# A nanobody interface on a DUF6273 domain-containing protein

The binder covered a largely aromatic surface of a DUF6273 domain-containing protein from Eubacteriales, where a short strand and its neighboring loops presented several tyrosines, a tryptophan and a histidine, with charged side chains along one edge. The structures and effects reported here were predicted by computational modelling and, although plausible, were not verified by experiment.

Target sequence: MKKEITTTTAPAIEAGAKFTFGGIDWIALEVAPDYVLSLAADVIEQRAFDTKEKNDFASSSLRAYLNGEFLKRLVKAGAPEAAFIPLNIDLTSDDGLKDYGTDTAKIGLISCEQYRRFRSIIPNASDWWWTCTPYSTERNGYARIVRYVSTDGTLLSNYAYHGSSGVRPLCCLKSEILVSAYDEEAKKRSDALDMMKHLAAAFDVKPEEVFSEGRE

Starting nanobody (VHH): EVQLVESGGGLVQPGGSLRLSCAASGFTISDFDIAWFRQAPGKEREGVSGIDPYKGDAYYADSVKGRFTISSDNAKNTVYLQMNSLRPEDTAVYYCARMLDFLPNRLAEAGYGYWGKGTLVTVSS

Predicted structure:
């Protein structure tokens, strides 16, 4: 059966769109001319929020992992480090305390405020997953409790040291680098189609004859 | 699949003792609080005792404090409830459950899930 070959353009990145970058599938949460705020499309692994049991993301073992080993893995998989615009991470606790302030990092976690804002375009995940939002702080005796999301999308809370909760990274990507990566893939595909056309012409073979198999 | 299976219930005289077991599978108990709840005939289910098996931090309802002891054996993935000085008002079906949502009342039923089928404890002469 002949397969119709079509040229594919880079997909338009709109809010809610899924795309692949750095070997990870992402959901575009917010799209601006110069950036795309992106959440992993699903949980990528399970990790404790903090091995020292604190709900302050800025000092957490999870933050260190995301901006160390994990970021290196994204780079190895083709996402240049320059693509990641540092996030401004609001660590206001879910009850409104600003004791932890803000954090700046290339890879973060979504806050409860952002989750509520983008809820309609965030698919439920295959496992429960951390936000960066503290339940409260030491001021009220809750320095170990983090808000997290269940598989049905419900906001709940768990201890920061429990290792069974999923990680769903958040990042902010430069639009021009993301578009350039897709343009390279489109060019490779176009070049391959041109090569096939040249070979078919050189041997007086129609392209549809090349792809006529014992049929699909 | 997450499962919790209770055992060790039975008939006992007032002042007697029983030891309940909650065998967990499908998850590691040191990752979650495990708690016992009970439901007497005609009553709502109420929290009895809970434990964080990672830290060994145990907590109790006022009605059982001093009489009941919760513990864990993490190697066997099992939580135990030692019930001493039993009274007729301790008669109930006892359930174990895993924490899903932290609440300030750590024995609030709304924070728990993956309920076992329960084991009956009858305290009667």
């Amino acid at each position: 059966m002949k397969k119709e070959i079509t040229t594919t353009t880079a997909p338009a990145i709109e809010a809610g769109a899924k795309f692949t970058f750095g070997g990870i599938d992402w959901i575009a949460l917010e799209v601006a001319p110069d950036y795309v705020l992106s959440l992993a499309a699903d949980v990528i692994e399970q990790r404790a929020f903090d091995t020292k049991e604190k709900n302050d993301f800025a000092s957490s073992s999870l933050r260190a992992y995301l901006n160390g080993e994990f970021l290196k893995r994204l780079v190895k998989a083709g996402a240049p480090e320059a693509a990641f615009i540092p996030l401004n991470i609001d660590l206001t606790s879910d009850d409104g305390l600003k004791d932890y302030g803000t954090d700046t990092a290339k890879i973060g976690l979504i806050s409860c405020e952002q989750y509520r804002r983008f809820r309609s375009i965030i698919p439920n995940a295959s496992d429960w997953w951390w936000t960066c939002t503290p339940y409260s702080t030491e001021r009220n005796g809750y320095a170990r409790i983090v808000r997290y999301v269940s598989t049905d999308g419900t906001l709940l809370s768990n201890y920061a040291y429990h290792g069974s909760s999923g990680v769903r990274p958040l990042c902010c990507l430069k639009s021009e680098i993301l578009v350039s990566a897709y343009d390279e893939e489109a060019k490779k595909r176009s070049d391959a189609l041109d090569m096939m056309k040249h070979l078919a012409a050189a041997f007086d073979v129609k392209p549809e004859e090349v792809f006529s198999e014992g049929r699909e | 699949e997450v499962q919790l299976v209770e055992s060790g219930g039975g008939l006992v005289q007032p002042g007697g003792s029983l030891r309940l077991s909650c065998a967990a599978s499908g998850f590691t108990i040191s990752d979650f609080d495990i708690a016992w709840f009970r439901q007497a005939p005609g009553k709502e289910r109420e929290g009895v005792s809970g434990i964080d098996p990672y830290k060994g931090d145990a907590y109790y309802a006022d009605s059982v404090k001093g009489r009941f002891t919760i513990s864990s054996d993490n190697a066997k993935n099992t939580v135990y409830l030692q019930m001493n000085s039993l009274r007729p008002e301790d008669t109930a079906v006892y359930y174990c459950a895993r924490m899903l949502d932290f609440l300030p009342n750590r024995l609030a039923e709304a924070g728990y899930g993956y309920w076992g089928k329960g084991t009956l404890v009858t305290v009667s002469s």

Numbering is sequential along each chain and follows no antibody scheme. Initially, the binder's CDR1 lay by target His162 and Ser164, and CDR2 faced target Glu53, Arg144 and Tyr161. CDR3 ran along the target strand from Leu156 to Tyr159 and reached the surrounding aromatic residues. Each variant carried two binder mutations and was compared with the current lead, the best design up to that point.

## The Tyr161 loop and the adjoining strand

The variant p.Asp31Glu/p.Asp52Tyr was a better predicted binder than the starting design. In CDR1, Asp31 had hydrogen-bonded to target His162 and Ser164, whereas the longer Glu31 lay against Tyr161 and His162 and bonded to the Gly163 backbone. In CDR2, position 52 traded a hydrogen bond to target Tyr161 for one to Glu53, and its new ring rested against Glu53 and Tyr159. Replacing an acid with a neutral hydrogen-bond donor plausibly suited a site near a target glutamate, although the two contributions could not be separated. This variant became the current lead.

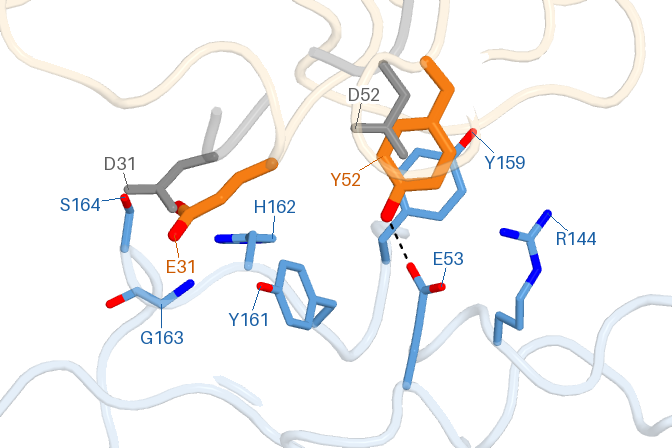
Binder mutations p.Asp31Glu/p.Asp52Tyr near target Glu53, Tyr159, Tyr161, His162 and Gly163, with old side chains in gray, new ones in orange and target residues in blue. Only one of the repeated predictions is pictured each time, with dashes for its possible hydrogen bonds; only those that persist from model to model count as bonds in the text.

In CDR3, p.Met99Ile/p.Leu103Ser scored below the current lead. Met99 had rested on target Tyr159, but the shorter, branched isoleucine only grazed Asn158, suggesting that reach mattered here. Neither leucine nor serine at position 103 made steady contact with the target, so any effect there was presumably indirect.

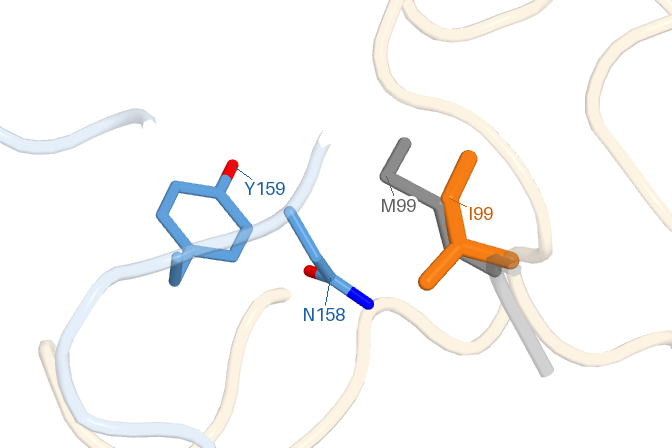
Binder p.Met99Ile beside target Asn158 and Tyr159.

The pair p.Phe32Ser/p.Tyr54His was predicted to stabilize the complex. In CDR1, Phe32 had leaned on target His162, while serine only brushed Asn158, Tyr159 and His162. In CDR2, His54 kept contact with target Tyr161 but gave up the tyrosine's contact with Glu53. Binder Arg98 gained a hydrogen bond to target His162, perhaps because removing the phenyl ring made room. Both mutations were carried forward.

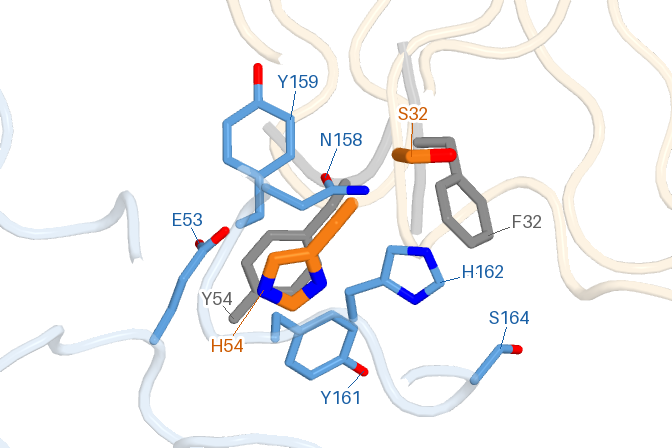
Binder p.Phe32Ser/p.Tyr54His with target Glu53, Asn158, Tyr159, Tyr161 and His162.

## The Ile145 patch and the charged edge

With p.Ser32Glu/p.Phe102Met, the design became a far poorer predicted binder, and the model could not place it reliably on the target. In the current lead, Phe102 of CDR3 nestled among target Tyr135, Tyr142, Ile145 and Ser157, and its backbone hydrogen-bonded to that of Ser157. A flexible methionine may have filled this site poorly, or the new charge at the lightly contacting position 32 may have interfered.

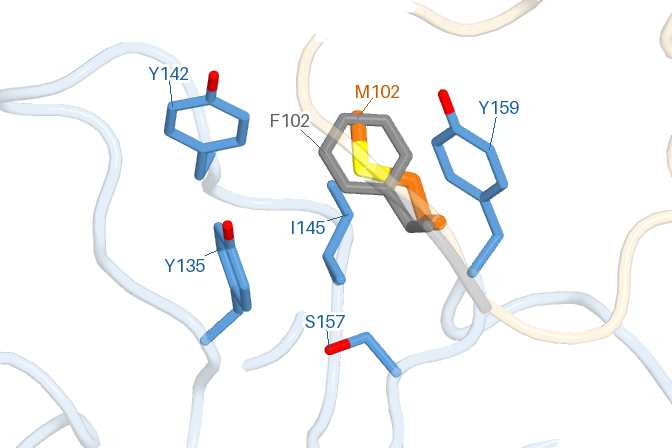
Binder p.Phe102Met with target Tyr135, Tyr142, Ile145, Ser157 and Tyr159.

The mutations p.Lys55Asn/p.Pro104Phe were predicted to destabilize the complex. Lys55 of CDR2 had formed a salt bridge with target Glu53, despite lying near the like-charged Arg144. Asparagine lost the bridge and scarcely reached Arg144. In CDR3, Phe104 touched target Tyr135 and Tyr142 as lightly as proline had. Binder Phe102 gained contact with target Tyr159, but this apparently did not offset the lost ion pair or the lost rigidity of proline.

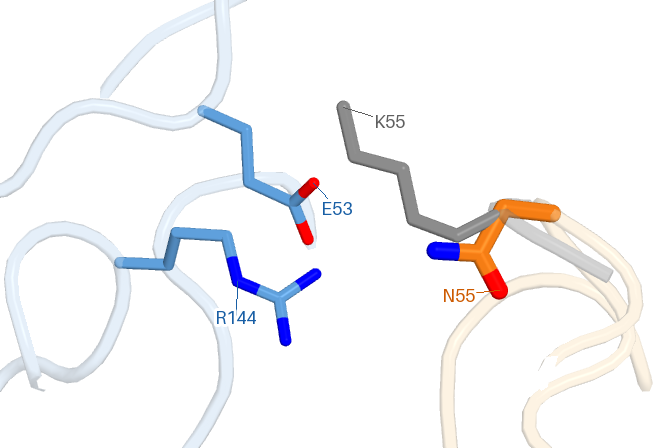
Binder p.Lys55Asn near target Glu53 and Arg144.

The variant p.Ser32Glu/p.Phe102Leu scored far below the current lead, and its binding position was uncertain. Leucine preserved hydrophobicity at position 102 but lacked the flat ring that had spanned target Tyr135, Tyr142 and Ile145. Because Glu32 also accompanied the earlier methionine substitution, these two variants could not distinguish loss of the ring from introduction of the acid.

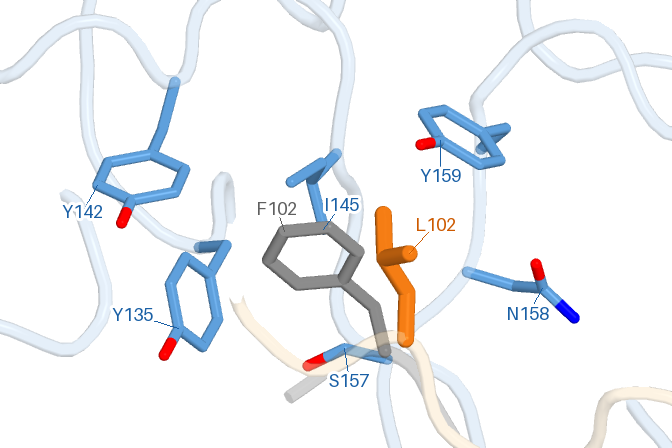
Binder p.Phe102Leu among target Tyr135, Tyr142, Ile145, Ser157 and Tyr159.

## Around Glu53, Tyr159 and Tyr161

Restoring two starting residues through p.Tyr52Asp/p.His54Tyr gave a much poorer predicted binder. Asp52 bonded to and lay against target Tyr161, abandoning the tyrosine's contacts with Glu53 and Tyr159. Position 54 met Tyr161 with either ring. Binder Glu31 exchanged its packing against target His162 for a backbone hydrogen bond. The clearest change was thus at position 52, consistent with a preference for tyrosine there.

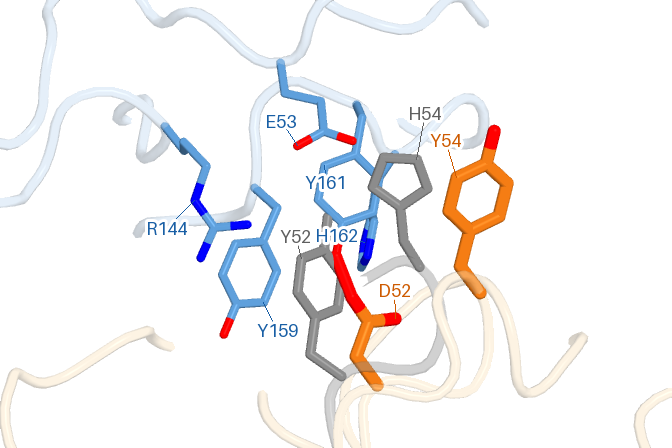
Binder p.Tyr52Asp/p.His54Tyr facing target Glu53, Tyr159 and Tyr161.

A large destabilization was predicted for p.Tyr52Arg/p.Arg106Gly. Arg52 retained contact with target Tyr159 and formed a salt bridge with Glu53, but brought another positive charge close to Arg144. In CDR3, glycine removed the hydrogen bond from Arg106 to target Tyr159, and binder Asp33 also stopped packing against that ring. A new salt bridge was therefore insufficient, perhaps because of repulsion or the thinner support around Tyr159.

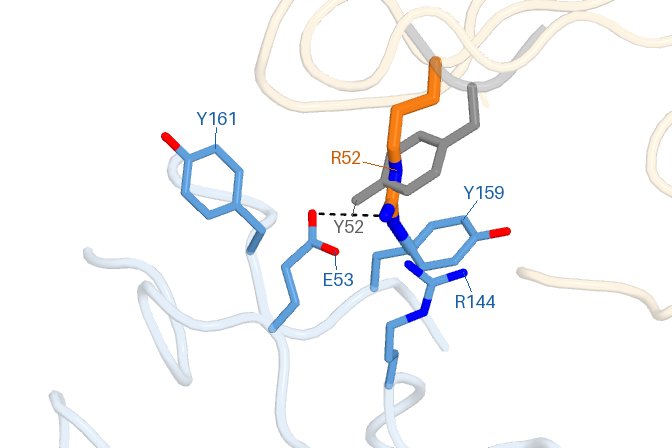
Binder p.Tyr52Arg with target Glu53, Arg144, Tyr159 and Tyr161.

The combination p.Ser30Val/p.His54Val scored below the current lead. Position 30 in CDR1 only skimmed target Tyr161 before and after, and Val54 lay against Tyr161 as histidine had. The contacts did not explain the decline.

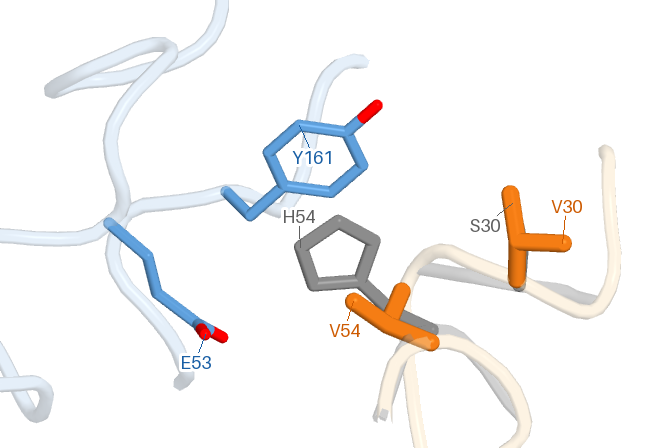
Binder p.Ser30Val/p.His54Val near target Glu53 and Tyr161.

For p.His54Leu/p.Pro104Ile, predicted binding was much poorer. Leu54 still met target Tyr161, while Ile104 kept a faint contact with Tyr142 and lost the one with Tyr135. These small differences hardly accounted for so large a drop. Histidine's flat, polar ring may have suited the Tyr161 site better than an aliphatic group, or proline may have helped shape CDR3.

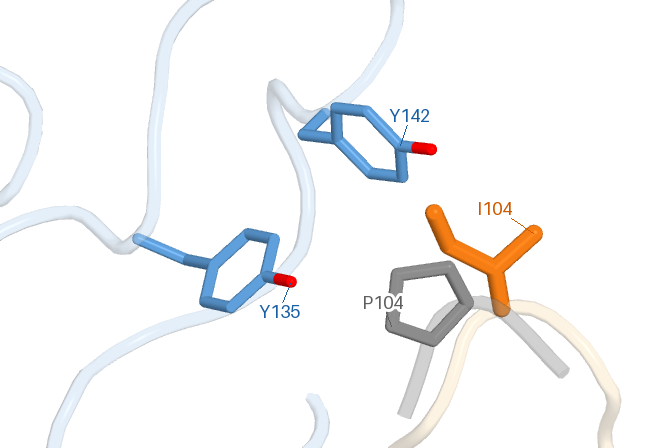
Binder p.Pro104Ile beside target Tyr135 and Tyr142.

The variant p.Tyr52Val/p.Arg106Lys was predicted to destabilize the complex strongly. Val52 touched target Tyr161 in place of Glu53 and Tyr159, and Lys106 made only marginal contact with Tyr159. Binder His54 and Lys55 gained contacts with target Glu53, but the hydrogen bonds from binder Asp33 to target Tyr159 and from binder Arg98 to target His162 disappeared. The polar network around Tyr159 appeared particularly disrupted.

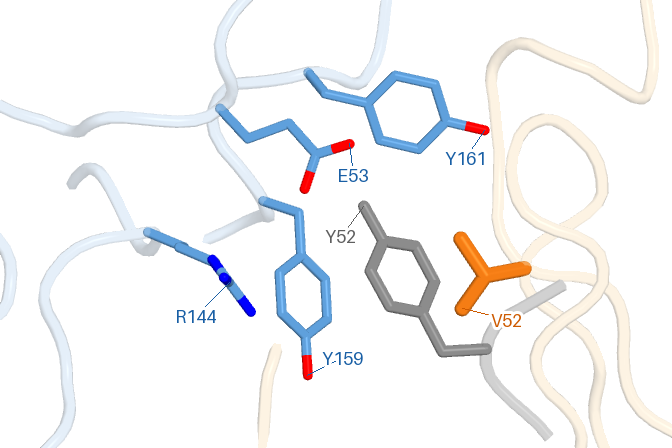
Binder p.Tyr52Val with target Glu53, Arg144, Tyr159 and Tyr161.

The conservative pair p.Ser32Ala/p.Arg106Lys scored far below the current lead. Alanine lost serine's light contacts with target Asn158, Tyr159 and His162, and lysine again lacked arginine's hydrogen bond to Tyr159. With Tyr52 intact this time, the result suggested that positive charge alone could not replace the longer guanidinium-bearing side chain, though an effect of Ala32 was not excluded.

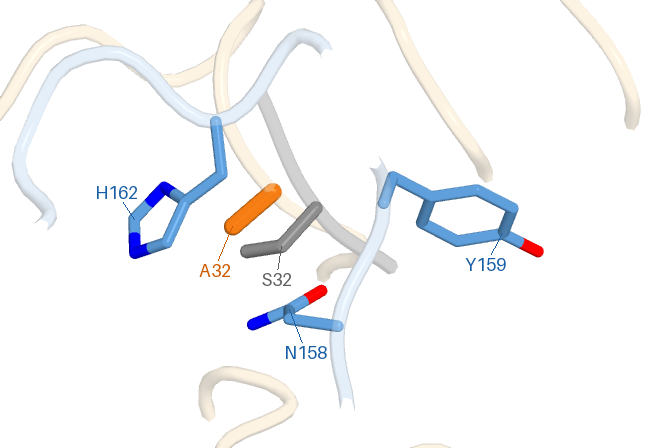
Binder p.Ser32Ala near target Asn158, Tyr159 and His162.

## From Glu53 across to Trp128

The design carrying p.Tyr52Phe/p.Phe102Ile was a far poorer predicted binder, with no dependable placement on the target. Phe52 lacked the hydroxyl available for bonding to target Glu53, and Ile102 put a branched chain where a ring had met target Tyr135, Tyr142 and Ile145. Either could have been responsible, but the result showed that the complex could be lost without Glu32.

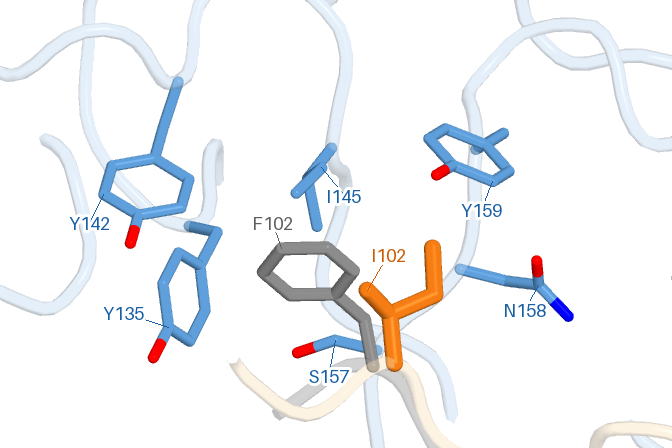
Binder p.Phe102Ile with target Tyr135, Tyr142, Ile145, Ser157 and Tyr159.

The variant p.Ser30Leu/p.Lys55Arg scored above the current lead. Leu30, like serine, only grazed target Tyr161. Arg55 preserved the salt bridge to target Glu53 and also lay against Arg144. Guanidinium groups can stack despite their shared charge, especially beside an acid, which may explain the gain. Both mutations were retained.

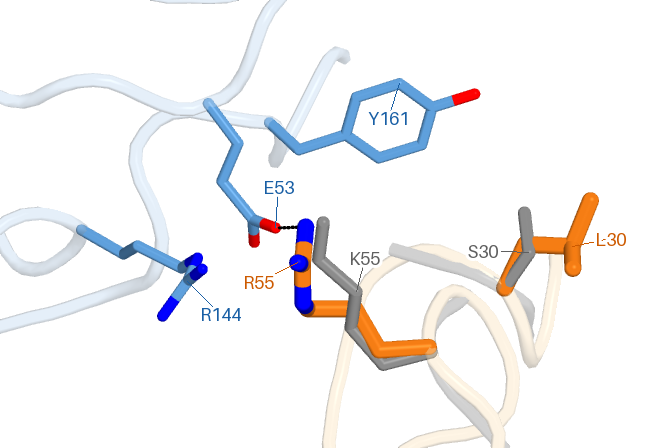
Binder p.Ser30Leu/p.Lys55Arg near target Glu53, Arg144 and Tyr161.

Stabilization of the complex was predicted for p.Ser32Val/p.Leu100Phe. In CDR3, Phe100 kept leucine's contact with target Trp128 and its backbone hydrogen bond to Tyr148, while extending to Leu156. Val32 lightly touched target Asn158 and His162 as well as Tyr159. Binder Glu31 gained packing against target Tyr161 and lost hydrogen bonds to Ser164. Broader hydrophobic coverage at position 100 was a plausible, though unisolated, cause. This variant became the current lead.

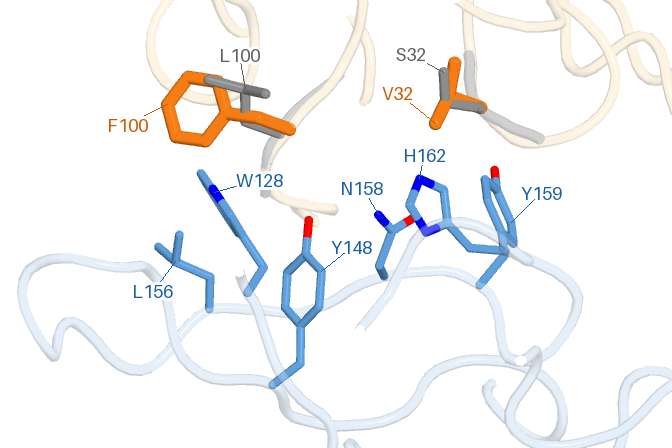
Binder p.Ser32Val/p.Leu100Phe with target Trp128, Tyr148, Leu156, Asn158, Tyr159 and His162.

The adjacent mutations p.Asp101Glu/p.Phe102Val scored far below the current lead. Glu101 stayed against target Leu156 but lost aspartate's hydrogen bond to the Ser157 backbone. Val102 kept the backbone pairing with Ser157 and touched Ile145, Asn158 and Tyr159, but no longer packed against Tyr142 or Ser157. Binder Met99 and Pro104 also lost contact with target Tyr159 and Tyr135, respectively, suggesting a looser fit along CDR3.

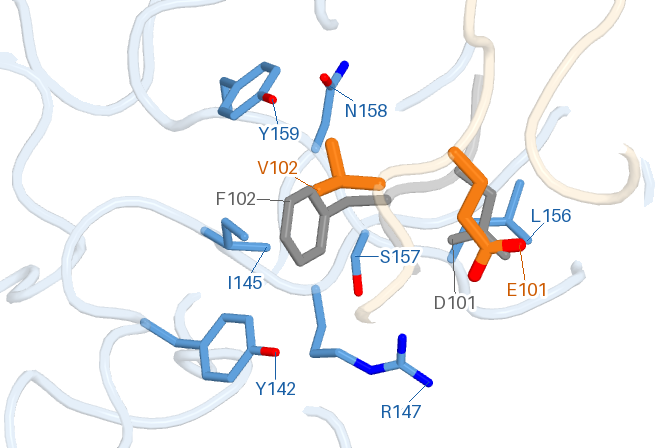
Binder p.Asp101Glu/p.Phe102Val along target Tyr142, Ile145, Leu156, Ser157, Asn158 and Tyr159.

## The complete interface

The best design carried p.Ser30Leu/p.Asp31Glu/p.Phe32Val/p.Asp52Tyr/p.Tyr54His/p.Lys55Arg/p.Leu100Phe. It was a far better predicted binder than the starting nanobody, and its interface was modelled with confidence.

Final sequence: EVQLVESGGGLVQPGGSLRLSCAASGFTILEVDIAWFRQAPGKEREGVSGIYPHRGDAYYADSVKGRFTISSDNAKNTVYLQMNSLRPEDTAVYYCARMFDFLPNRLAEAGYGYWGKGTLVTVSS

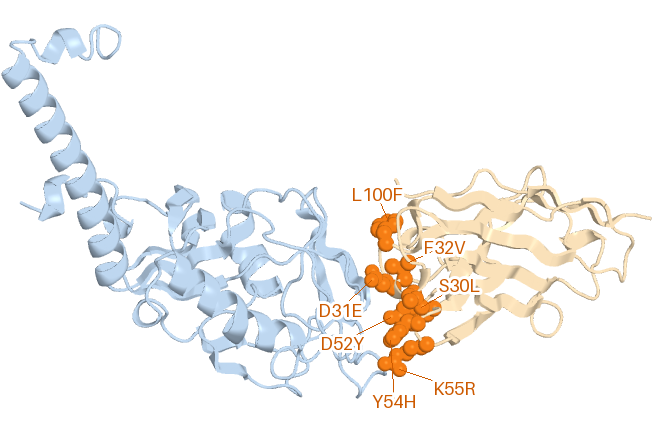
The final complex, with the target in pale blue, the binder in pale orange and side chains that differ from the start as orange spheres.

Because mutations came in pairs, the preferences at individual positions remained inferences. In CDR3, the predictions favored phenylalanine at position 100 against target Trp128 and Leu156, a short acid at 101 bonding to the Ser157 backbone, and phenylalanine at 102 against Tyr142 and Ile145. They also favored keeping Pro104 and surrounding target Tyr159 with binder Asp33, Tyr52, Met99 and Arg106.

In CDR2, the favored arrangement paired target Glu53 with both a tyrosine at 52 and an arginine at 55, and set a histidine at 54 against target Tyr161. In CDR1, it placed Glu31 along target Tyr161 to Gly163, with serine or valine at 32, while position 30 contributed little contact.

The predictions disfavored variants with aliphatic residues at 54 or 102, no tyrosine at 52, an acid at 32, a neutral residue at 55, or a replacement for Pro104 or Arg106. Overall, they favored rings against the target's aromatic patches, supported by polar side chains of the right length to reach Glu53, Ser157 and Tyr159.